# Reading changes at a nanobody interface

The target is a bacterial DUF3658 domain-containing protein, possibly just one domain of it: MVDAVVEQVDRFILGFANAHWQKVAMVIAVAMTSRDLEFPDDVDDAELVASRVVALIEGGLLECRGDPAEWRHSEVRLVAG

The starting binder is a nanobody: QVQLVESGGGLVQAGGSLRLSCAASGRTDDIFAMGWFRQAPGKEREFVAAIVWLNGGTYYADSVKGRFTISRDNAKNTVYLQMNSLKPEDTAVYYCAAIEIPTRRGARPELYDYWGQGTQVTVSS

Backbone model:
Amino acid sequence: MVDAVVEQVDRFILGFANAHWQKVAMVIAVAMTSRDLEFPDDVDDAELVASRVVALIEGGLLECRGDPAEWRHSEVRLVAG
Amino acid sequence: QVQLVESGGGLVQAGGSLRLSCAASGRTDDIFAMGWFRQAPGKEREFVAAIVWLNGGTYYADSVKGRFTISRDNAKNTVYLQMNSLKPEDTAVYYCAAIEIPTRRGARPELYDYWGQGTQVTVSS
């Protein structure tokens, strides 16, 4: 169950991201308004999305400029290749 | 500190239209979303509509879908509620509200950080 929501959020983030720099704040805003995502009641929805952005950067799937812990002030894009 | 000032309320005949405005001032940089709630006498405050500041995503209560439209003007830090096809049951005090913490649960009034003083909307039959 928890793994399913994490997988859903990761898929969403990677599906939204592209080769252009995009604000992490925008990734979060789109996630908060998307009808394609479902969050359990006991999960902090925005915090989960922010943490998955960081995890995807650490896993080498997203490139980051700015401090990834400061989602209001950072940007991401897909890693090429 | 954020201040919210509503305007545009008044008396209107059923079937008519009214446009509410809510101007935000103060520390507005961190606002995530703004919305409208309403409260009729003897009833609990109920969600009407909200708009996410950054991407313009909107939410509506089922009771107003298709009749009300929320919009924003980011340059003026202002949100609008266009209310069409008004019914007597839309009569209420309408409150503007703003939330800083991102959430999908924007219909829950307890999550909103700032509130206006309200504007009366009265729909006569």
């Amino acid at each position: 169950m928890v793994d399913a929501v994490v997988e859903q959020v990761d898929r969403f983030i990677l599906g939204f991201a592209n080769a252009h720099w995009q604000k992490v704040a925008m990734v979060i805003a789109v996630a908060m308004t998307s009808r394609d995502l479902e969050f359990p009641d006991d999960v902090d929805d925005a915090e989960l999305v922010a943490s998955r952005v960081v995890a995807l950067i650490e896993g080498g799937l997203l490139e980051c400029r700015g401090d990834p812990a400061e989602w209001r002030h950072s940007e991401v894009r897909l890693v090429a290749g | 500190q954020v201040q919210l000032v509503e305007s545009g309320g008044g008396l209107v005949q059923a079937g008519g239209s009214l446009r509410l405005s809510c101007a935000a001032s103060g520390r507005t940089d961190d606002i995530f979303a703004m919305g409208w709630f309403r409260q009729a006498p003897g009833k609990e405050r109920e969600f009407v509509a909200a708009i996410v500041w950054l991407n313009g995503g909107t939410y509506y209560a089922d009771s107003v879908k298709g009749r009300f439209t929320i919009s924003r003007d980011n340059a003026k830090n202002t949100v609008y509620l266009q209310m069409n096809s008004l019914k007597p049951e839309d009569t209420a005090v309408y409150y503007c509200a703003a939330i800083e913490i991102p959430t999908r649960r924007g219909a829950r009034p307890e999550l909103y950080d700032y509130w206006g003083q309200g504007t009366q909307v009265t729909v006569s039959s």

The target site includes a largely nonpolar helical stretch from Met26 to Thr33, a loop from Phe39 to Asp44, helical Asp45 and Ala46, and another loop bearing Trp71 and Arg72. The nanobody meets it with its three binding loops, CDR1, CDR2 and CDR3. Numbering runs sequentially along each chain rather than following an antibody scheme.

All structures and outcomes here come from computation, not measurement. Each trial changes the parent, meaning the best binder so far, and is compared with it.

## Trial 1: Phe32Pro, Asn55Arg, Tyr59Ser, Glu100Ile

Problem: What follows from these changes across all three CDRs?

Solution: Predicted binding is sharply reduced, and no reliable pose emerges. In the parent, Phe32 rests on target Ala29 and Met32, while Asn55, Tyr59 and Glu100 hydrogen-bond to target Thr33, Met32 and Arg72, respectively. Any of these could be disturbed, so no single change takes the blame.

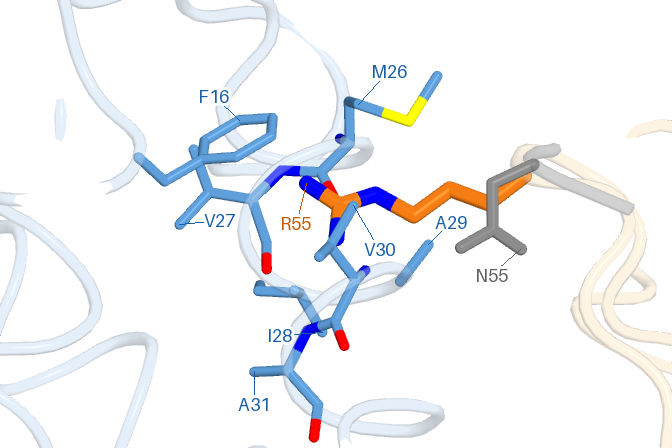
Asn55Arg on the parent's pose near target Met26 and Ala29, with the old side chain gray, the new orange and the target blue. In every panel, a dashed line is a polar contact in that particular model; a bond that most other predictions lack is treated as absent in the text.

## Trial 2: Gly57Ile, Tyr59Thr, Ile101Thr

Problem: How does the binder fare with two changes in CDR2 and one in CDR3?

Solution: It comes out ahead in the prediction and becomes the parent. Ile57 packs against target Thr33, which glycine only grazed. That added nonpolar contact may outweigh the loss of Tyr59's packing and its hydrogen bond to the target Met32 backbone. Neither Thr59 nor Thr101 makes lasting contact.

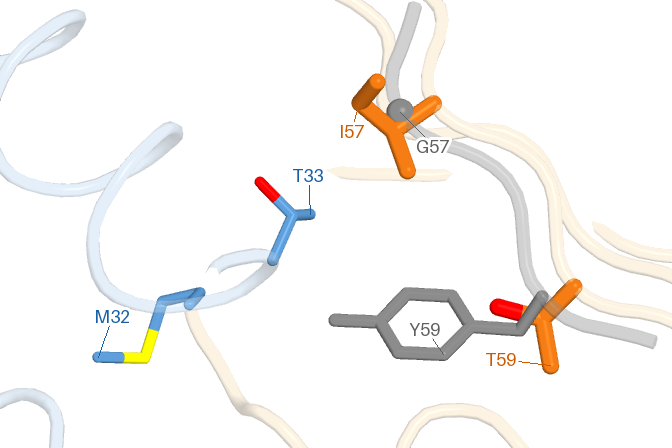
Tyr59Thr and Gly57Ile beside target Met32 and Thr33.

## Trial 3: Thr103Gln, Arg104Ala

Problem: What happens when one CDR3 side chain grows and its neighbor shrinks?

Solution: Predicted affinity falls steeply, leaving the pose uncertain. The parent's Arg104 hydrogen-bonds to the backbone of target Ala31, Ser34 and Leu37 and lies against Met32, Phe39 and Asp45. Alanine lacks that reach and polarity, a plausible cause, although Thr103, which only brushes target Met32, changes too.

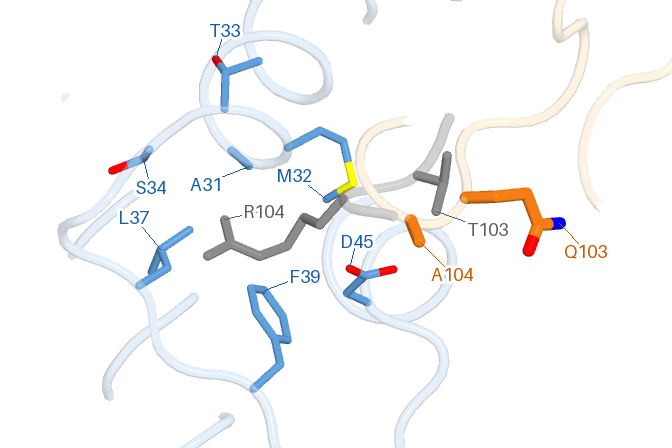
Arg104Ala and Thr103Gln on the parent's pose near target Met32, Leu37 and Asp45.

## Trial 4: Phe32Val, Leu54Tyr, Thr103Ser

Problem: Does the binder benefit from a larger residue in CDR2 and smaller ones in CDR1 and CDR3?

Solution: It ranks far lower, without a dependable pose. Valine may cover less of target Ala29 and Met32 than Phe32 does, and tyrosine may crowd the spot where Leu54 meets target Ala25, Met26 and Ala29. Ser103's share is unknown.

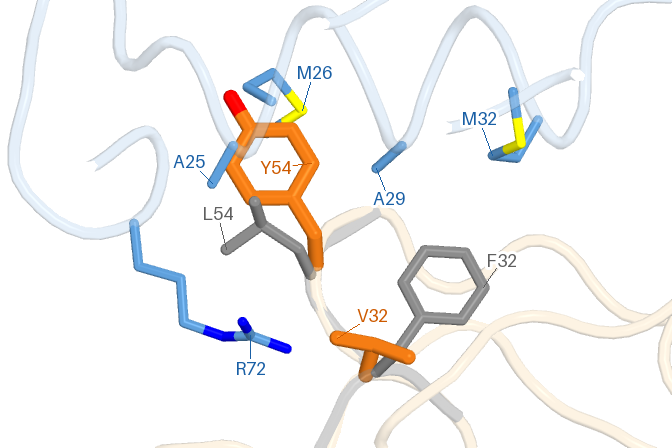
Leu54Tyr and Phe32Val on the parent's pose near target Met26, Ala29 and Met32.

## Trial 5: Pro102Leu

Problem: Can leucine stand in for proline in CDR3?

Solution: The predicted effect is strongly negative, and the model cannot place the binder confidently. Pro102 nestles against target Ile28, Ala46 and Trp71. Since leucine is also nonpolar, proline's compact shape or its restraint on the backbone probably matters.

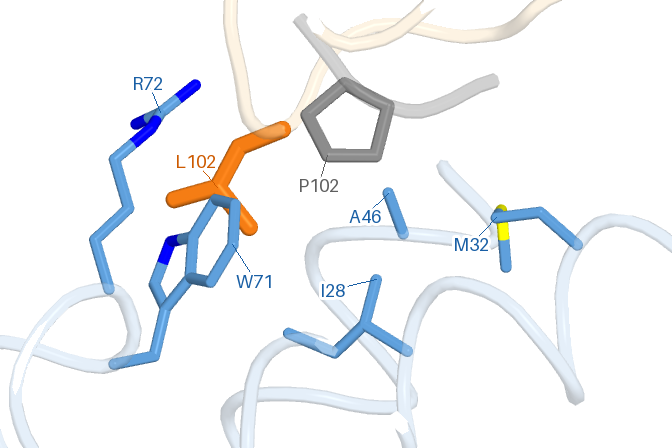
Pro102Leu on the parent's pose near target Ile28, Ala46 and Trp71.

## Trial 6: Asp30Tyr, Phe32Tyr, Val52Leu, Arg104Ala

Problem: What comes of pairing larger CDR1 and CDR2 residues with alanine in CDR3?

Solution: The variant comes out far behind in the prediction, with no settled pose. Arg104's side-chain hydrogen bonds are again removed. The other changes could also upset Asp30's contact with target Arg72, Phe32's with Ala29 and Met32, or Val52's with Thr33.

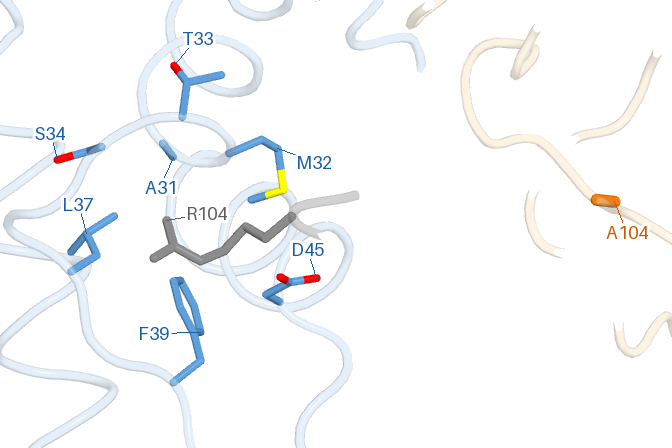
Arg104Ala on the parent's pose near target Met32, Phe39 and Asp45.

## Trial 7: Val52Met, Arg104Glu

Problem: How do a longer CDR2 side chain and a CDR3 charge reversal fare?

Solution: Predicted binding is greatly reduced, and the pose is unresolved. Glutamate cannot donate arginine's hydrogen bonds, and its charge may repel target Asp45. Methionine might also be too long for Val52's place against target Thr33.

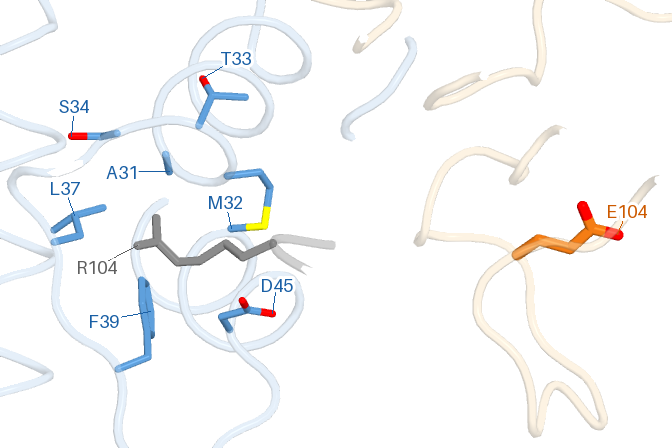
Arg104Glu on the parent's pose near target Leu37, Phe39 and Asp45.

## Trial 8: Trp53Leu, Arg104Thr

Problem: What is the effect of smaller side chains at these CDR2 and CDR3 positions?

Solution: Predicted affinity rises, and both changes carry forward. Thr104 gives up arginine's bonds to the target backbone around Ala31 to Leu37, but still packs against Met32 and Phe39 and hydrogen-bonds to Asp45 through both backbone and side chain. Binder Thr103 now bonds to Asp45 too, and Arg105 engages target Pro40 and Asp41.

Arginine is therefore replaceable, perhaps because threonine offers a hydroxyl that alanine lacks. Position 53 has no sustained contact before or after, though an indirect contribution is possible.

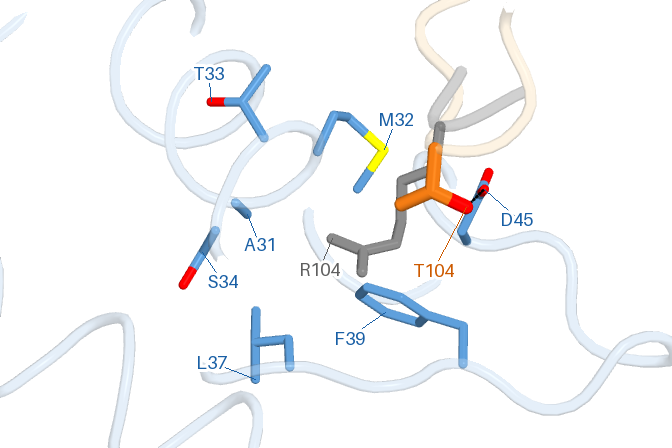
Arg104Thr beside target Met32, Phe39 and Asp45.

## Trial 9: Leu54Trp, Pro102Phe, Thr104Tyr

Problem: How does the binder respond to aromatic rings in CDR2 and CDR3?

Solution: It ranks much lower and has no trustworthy pose. The rings may be too bulky where Leu54 meets the target helix, Pro102 meets Ile28 and Trp71, and Thr104 meets Asp45. Given trial 5, losing proline could be enough.

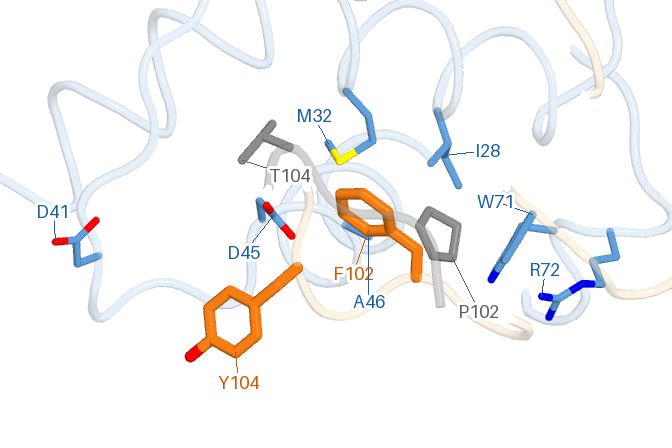
Pro102Phe and Thr104Tyr on the parent's pose near target Ile28, Asp45 and Trp71.

## Trial 10: Thr59Tyr

Problem: What does restoring the original tyrosine in CDR2 do?

Solution: The predicted effect is negative, so the parent stays. Threonine has no regular target contact, and tyrosine only skims target Met32 and Thr33 without regaining its hydrogen bond. Binder Leu54 also loses its packing on target Ala29, which may explain the decline.

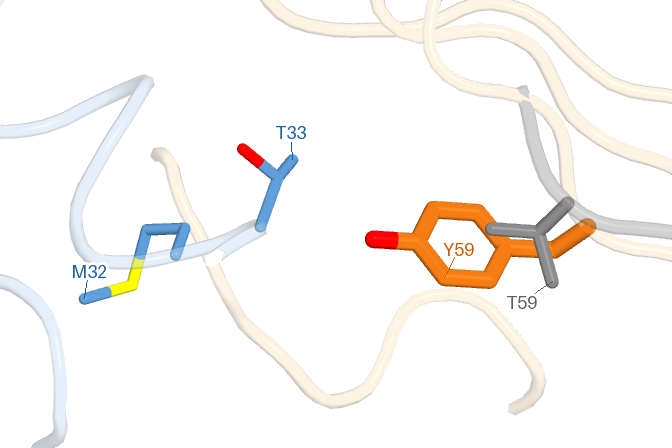
Thr59Tyr beside target Met32 and Thr33.

## Trial 11: Val52Ala, Ile57Gly, Thr104Pro

Problem: What results from trimming CDR2 and adding a proline to CDR3?

Solution: Predicted affinity falls sharply, and no clear pose is found. Proline has neither the hydroxyl nor the backbone NH that threonine can offer target Asp45. Val52 and Ile57, both packed against target Thr33, shrink as well, so the causes cannot be separated.

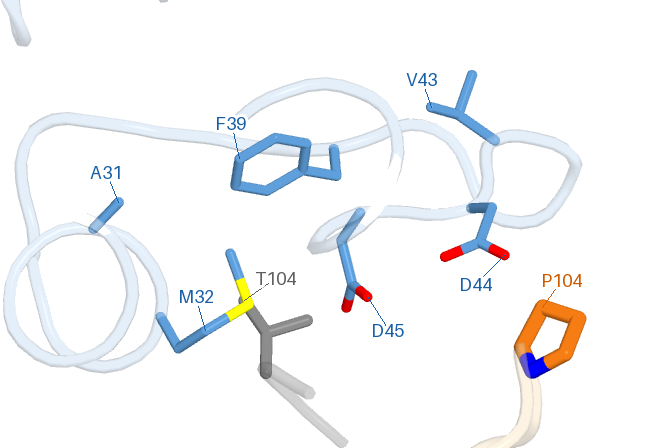
Thr104Pro on the parent's pose near target Met32, Phe39 and Asp45.

## Trial 12: Leu54Val, Thr59Tyr, Ile99Leu, Gly106Val

Problem: How does tyrosine fare alongside these other CDR2 and CDR3 changes?

Solution: Predicted binding is improved, making this the new parent. The contacts do not explain why. Val54 keeps only target Met26 among leucine's partners, Tyr59 remains marginal, and Leu99 and Val106 form no persistent contacts. Binder Asp30 even loses a salt bridge to target Arg72. Loop shape may be responsible, and a change that hurts alone can evidently belong to a favorable combination.

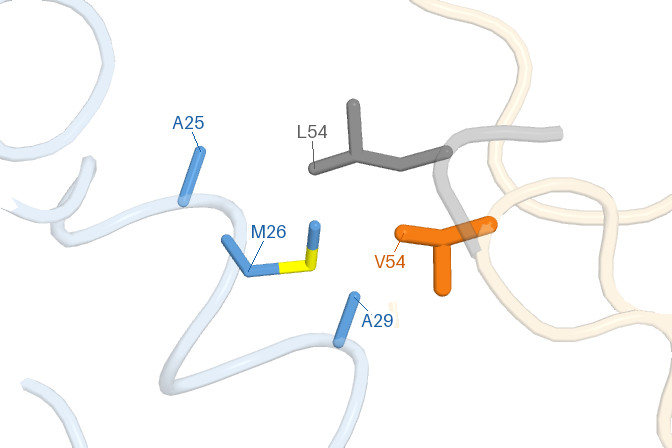
Leu54Val beside target Ala25, Met26 and Ala29.

## Trial 13: Tyr59Leu, Glu100Gln, Arg105Phe

Problem: What happens when CDR3 loses charged residues and CDR2 loses a ring?

Solution: The variant falls far behind in the prediction, its pose in doubt. The parent's Arg105 forms a salt bridge with target Asp45 and hydrogen-bonds to the backbone of Pro40 and Val43. Phenylalanine can do neither, making it the likeliest cause, as Tyr59 and Glu100 have only glancing contacts.

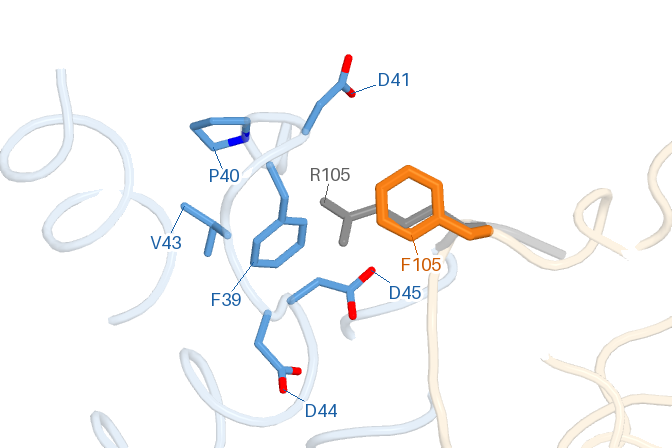
Arg105Phe on the parent's pose near target Pro40, Val43 and Asp45.

## Trial 14: Val52Ala

Problem: What does this CDR2 change do by itself?

Solution: The variant ranks higher and becomes the parent. Ala52 hardly reaches target Thr33, where valine packed, but binder Phe32 gains contact there. Val54 also shifts from target Met26 to Ala29 and Val30. The smaller side chain seems to let its neighbors settle against the helix.

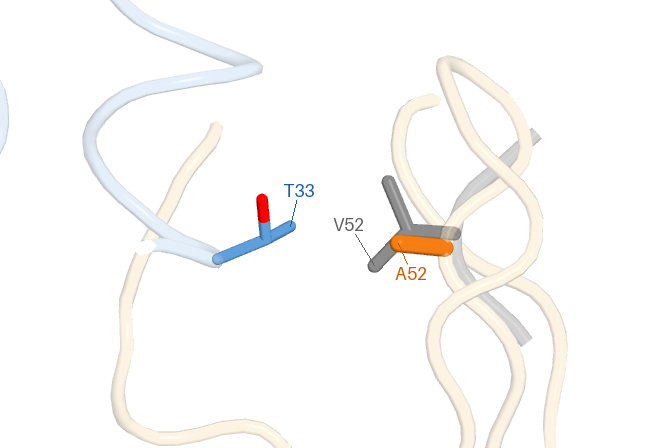
Val52Ala beside target Thr33.

## Trial 15: Leu99Ser, Thr104Arg

Problem: How does CDR3 fare with a serine and its original arginine?

Solution: The predicted effect is heavily negative. Arg104 regains hydrogen bonds to the target backbone, yet the side-chain bonds from positions 103 and 104 to target Asp45 disappear, as does Arg105's bond to Pro40. That trade may be unfavorable. Alternatively, Ser99 may alter the loop without contacting the target.

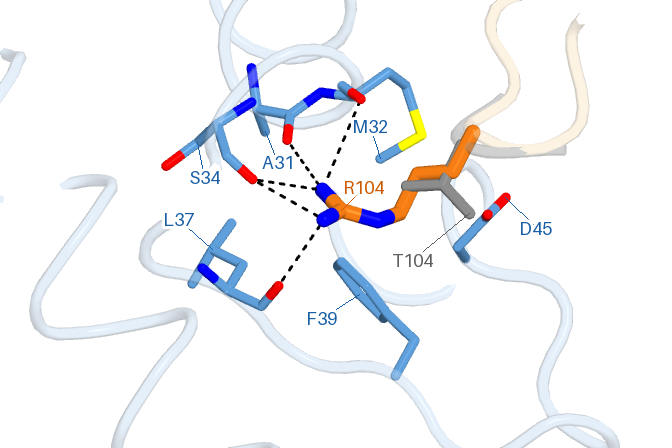
Thr104Arg beside target Ala31, Ser34, Leu37 and Asp45.

## Trial 16: Ile57Asn, Thr104Arg, Arg105Gly

Problem: What if CDR3's arginine moves one position earlier while CDR2 gains an amide?

Solution: Predicted binding is much reduced. Arg104 takes over the salt bridge to target Asp45, and Asn57 adds a hydrogen bond to the Thr33 backbone. However, Gly105 leaves the target's Pro40 to Val43 stretch unengaged, and binder Thr103 loses its Asp45 bond. A salt bridge alone apparently cannot replace that network.

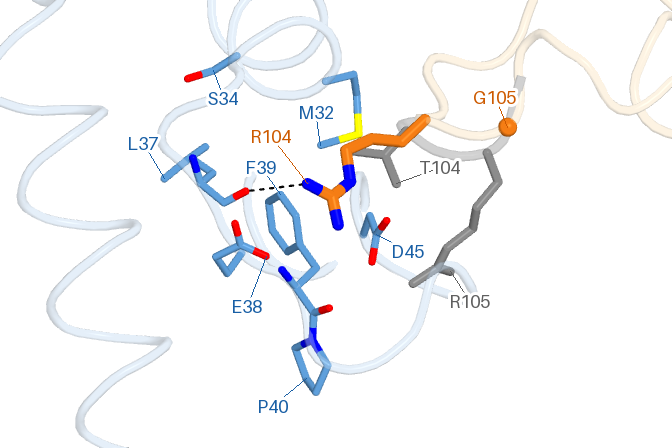
Thr104Arg and Arg105Gly beside target Leu37, Pro40 and Asp45.

## Trial 17: Phe32Trp, Val54Asn, Tyr59Leu

Problem: Where do these CDR1 and CDR2 changes leave the binder?

Solution: It ranks far lower, with no convincing pose. Tryptophan may overfill Phe32's place against target Ala29, Met32 and Thr33, while polar asparagine seems a poor match for Val54's partners, Ala29 and Val30. Replacing the lightly engaged Tyr59 could also contribute.

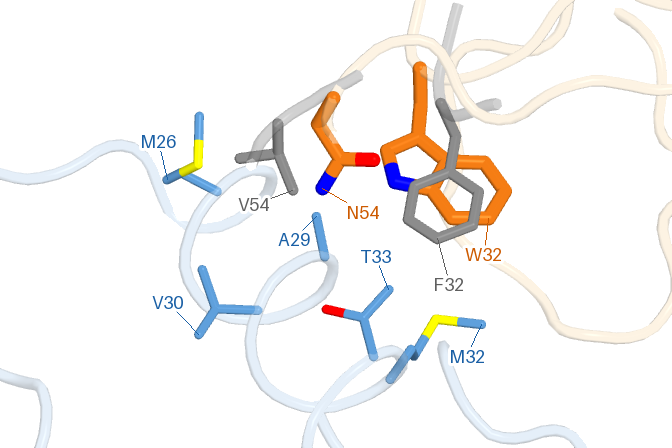
Phe32Trp and Val54Asn on the parent's pose near target Ala29, Val30 and Met32.

## The final design

The best design comes from trial 14. It ranks far above the start and has a confidently predicted interface. It carries Val52Ala, Trp53Leu, Leu54Val, Gly57Ile, Ile99Leu, Ile101Thr, Arg104Thr and Gly106Val, with Tyr59 restored.

Its sequence is: QVQLVESGGGLVQAGGSLRLSCAASGRTDDIFAMGWFRQAPGKEREFVAAIALVNGITYYADSVKGRFTISRDNAKNTVYLQMNSLKPEDTAVYYCAALETPTTRVARPELYDYWGQGTQVTVSS

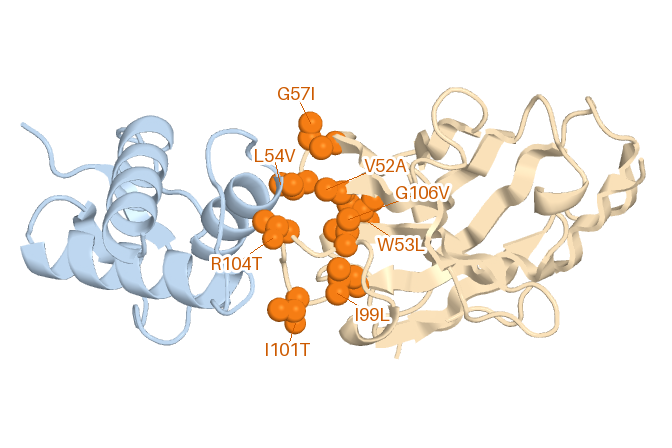
The final complex, with the target pale blue, the binder pale orange and side chains differing from the start as orange spheres.

## What this target wants

Along the target helix from Ala29 to Thr33, the predictions favor modestly sized nonpolar contacts: binder Phe32, Val54 and Ile57, with a small Ala52 leaving room and Asn55 hydrogen-bonding to Thr33. Against target Ile28 and Trp71, they favor compact, rigid Pro102.

Around target Asp45, they favor short hydrogen-bond donors, binder Thr103 and Thr104, with the latter also packing against Met32 and Phe39. Beside them, Arg105 supplies positive charge and reaches the backbone of target Pro40 and Val43.

The predictions argue against replacing Pro102. More tentatively, because these changes come in groups, they also disfavor replacing Phe32 or Arg105, adding bulk at 52 or 54, and putting an acidic, aromatic, alanine or proline residue at 104.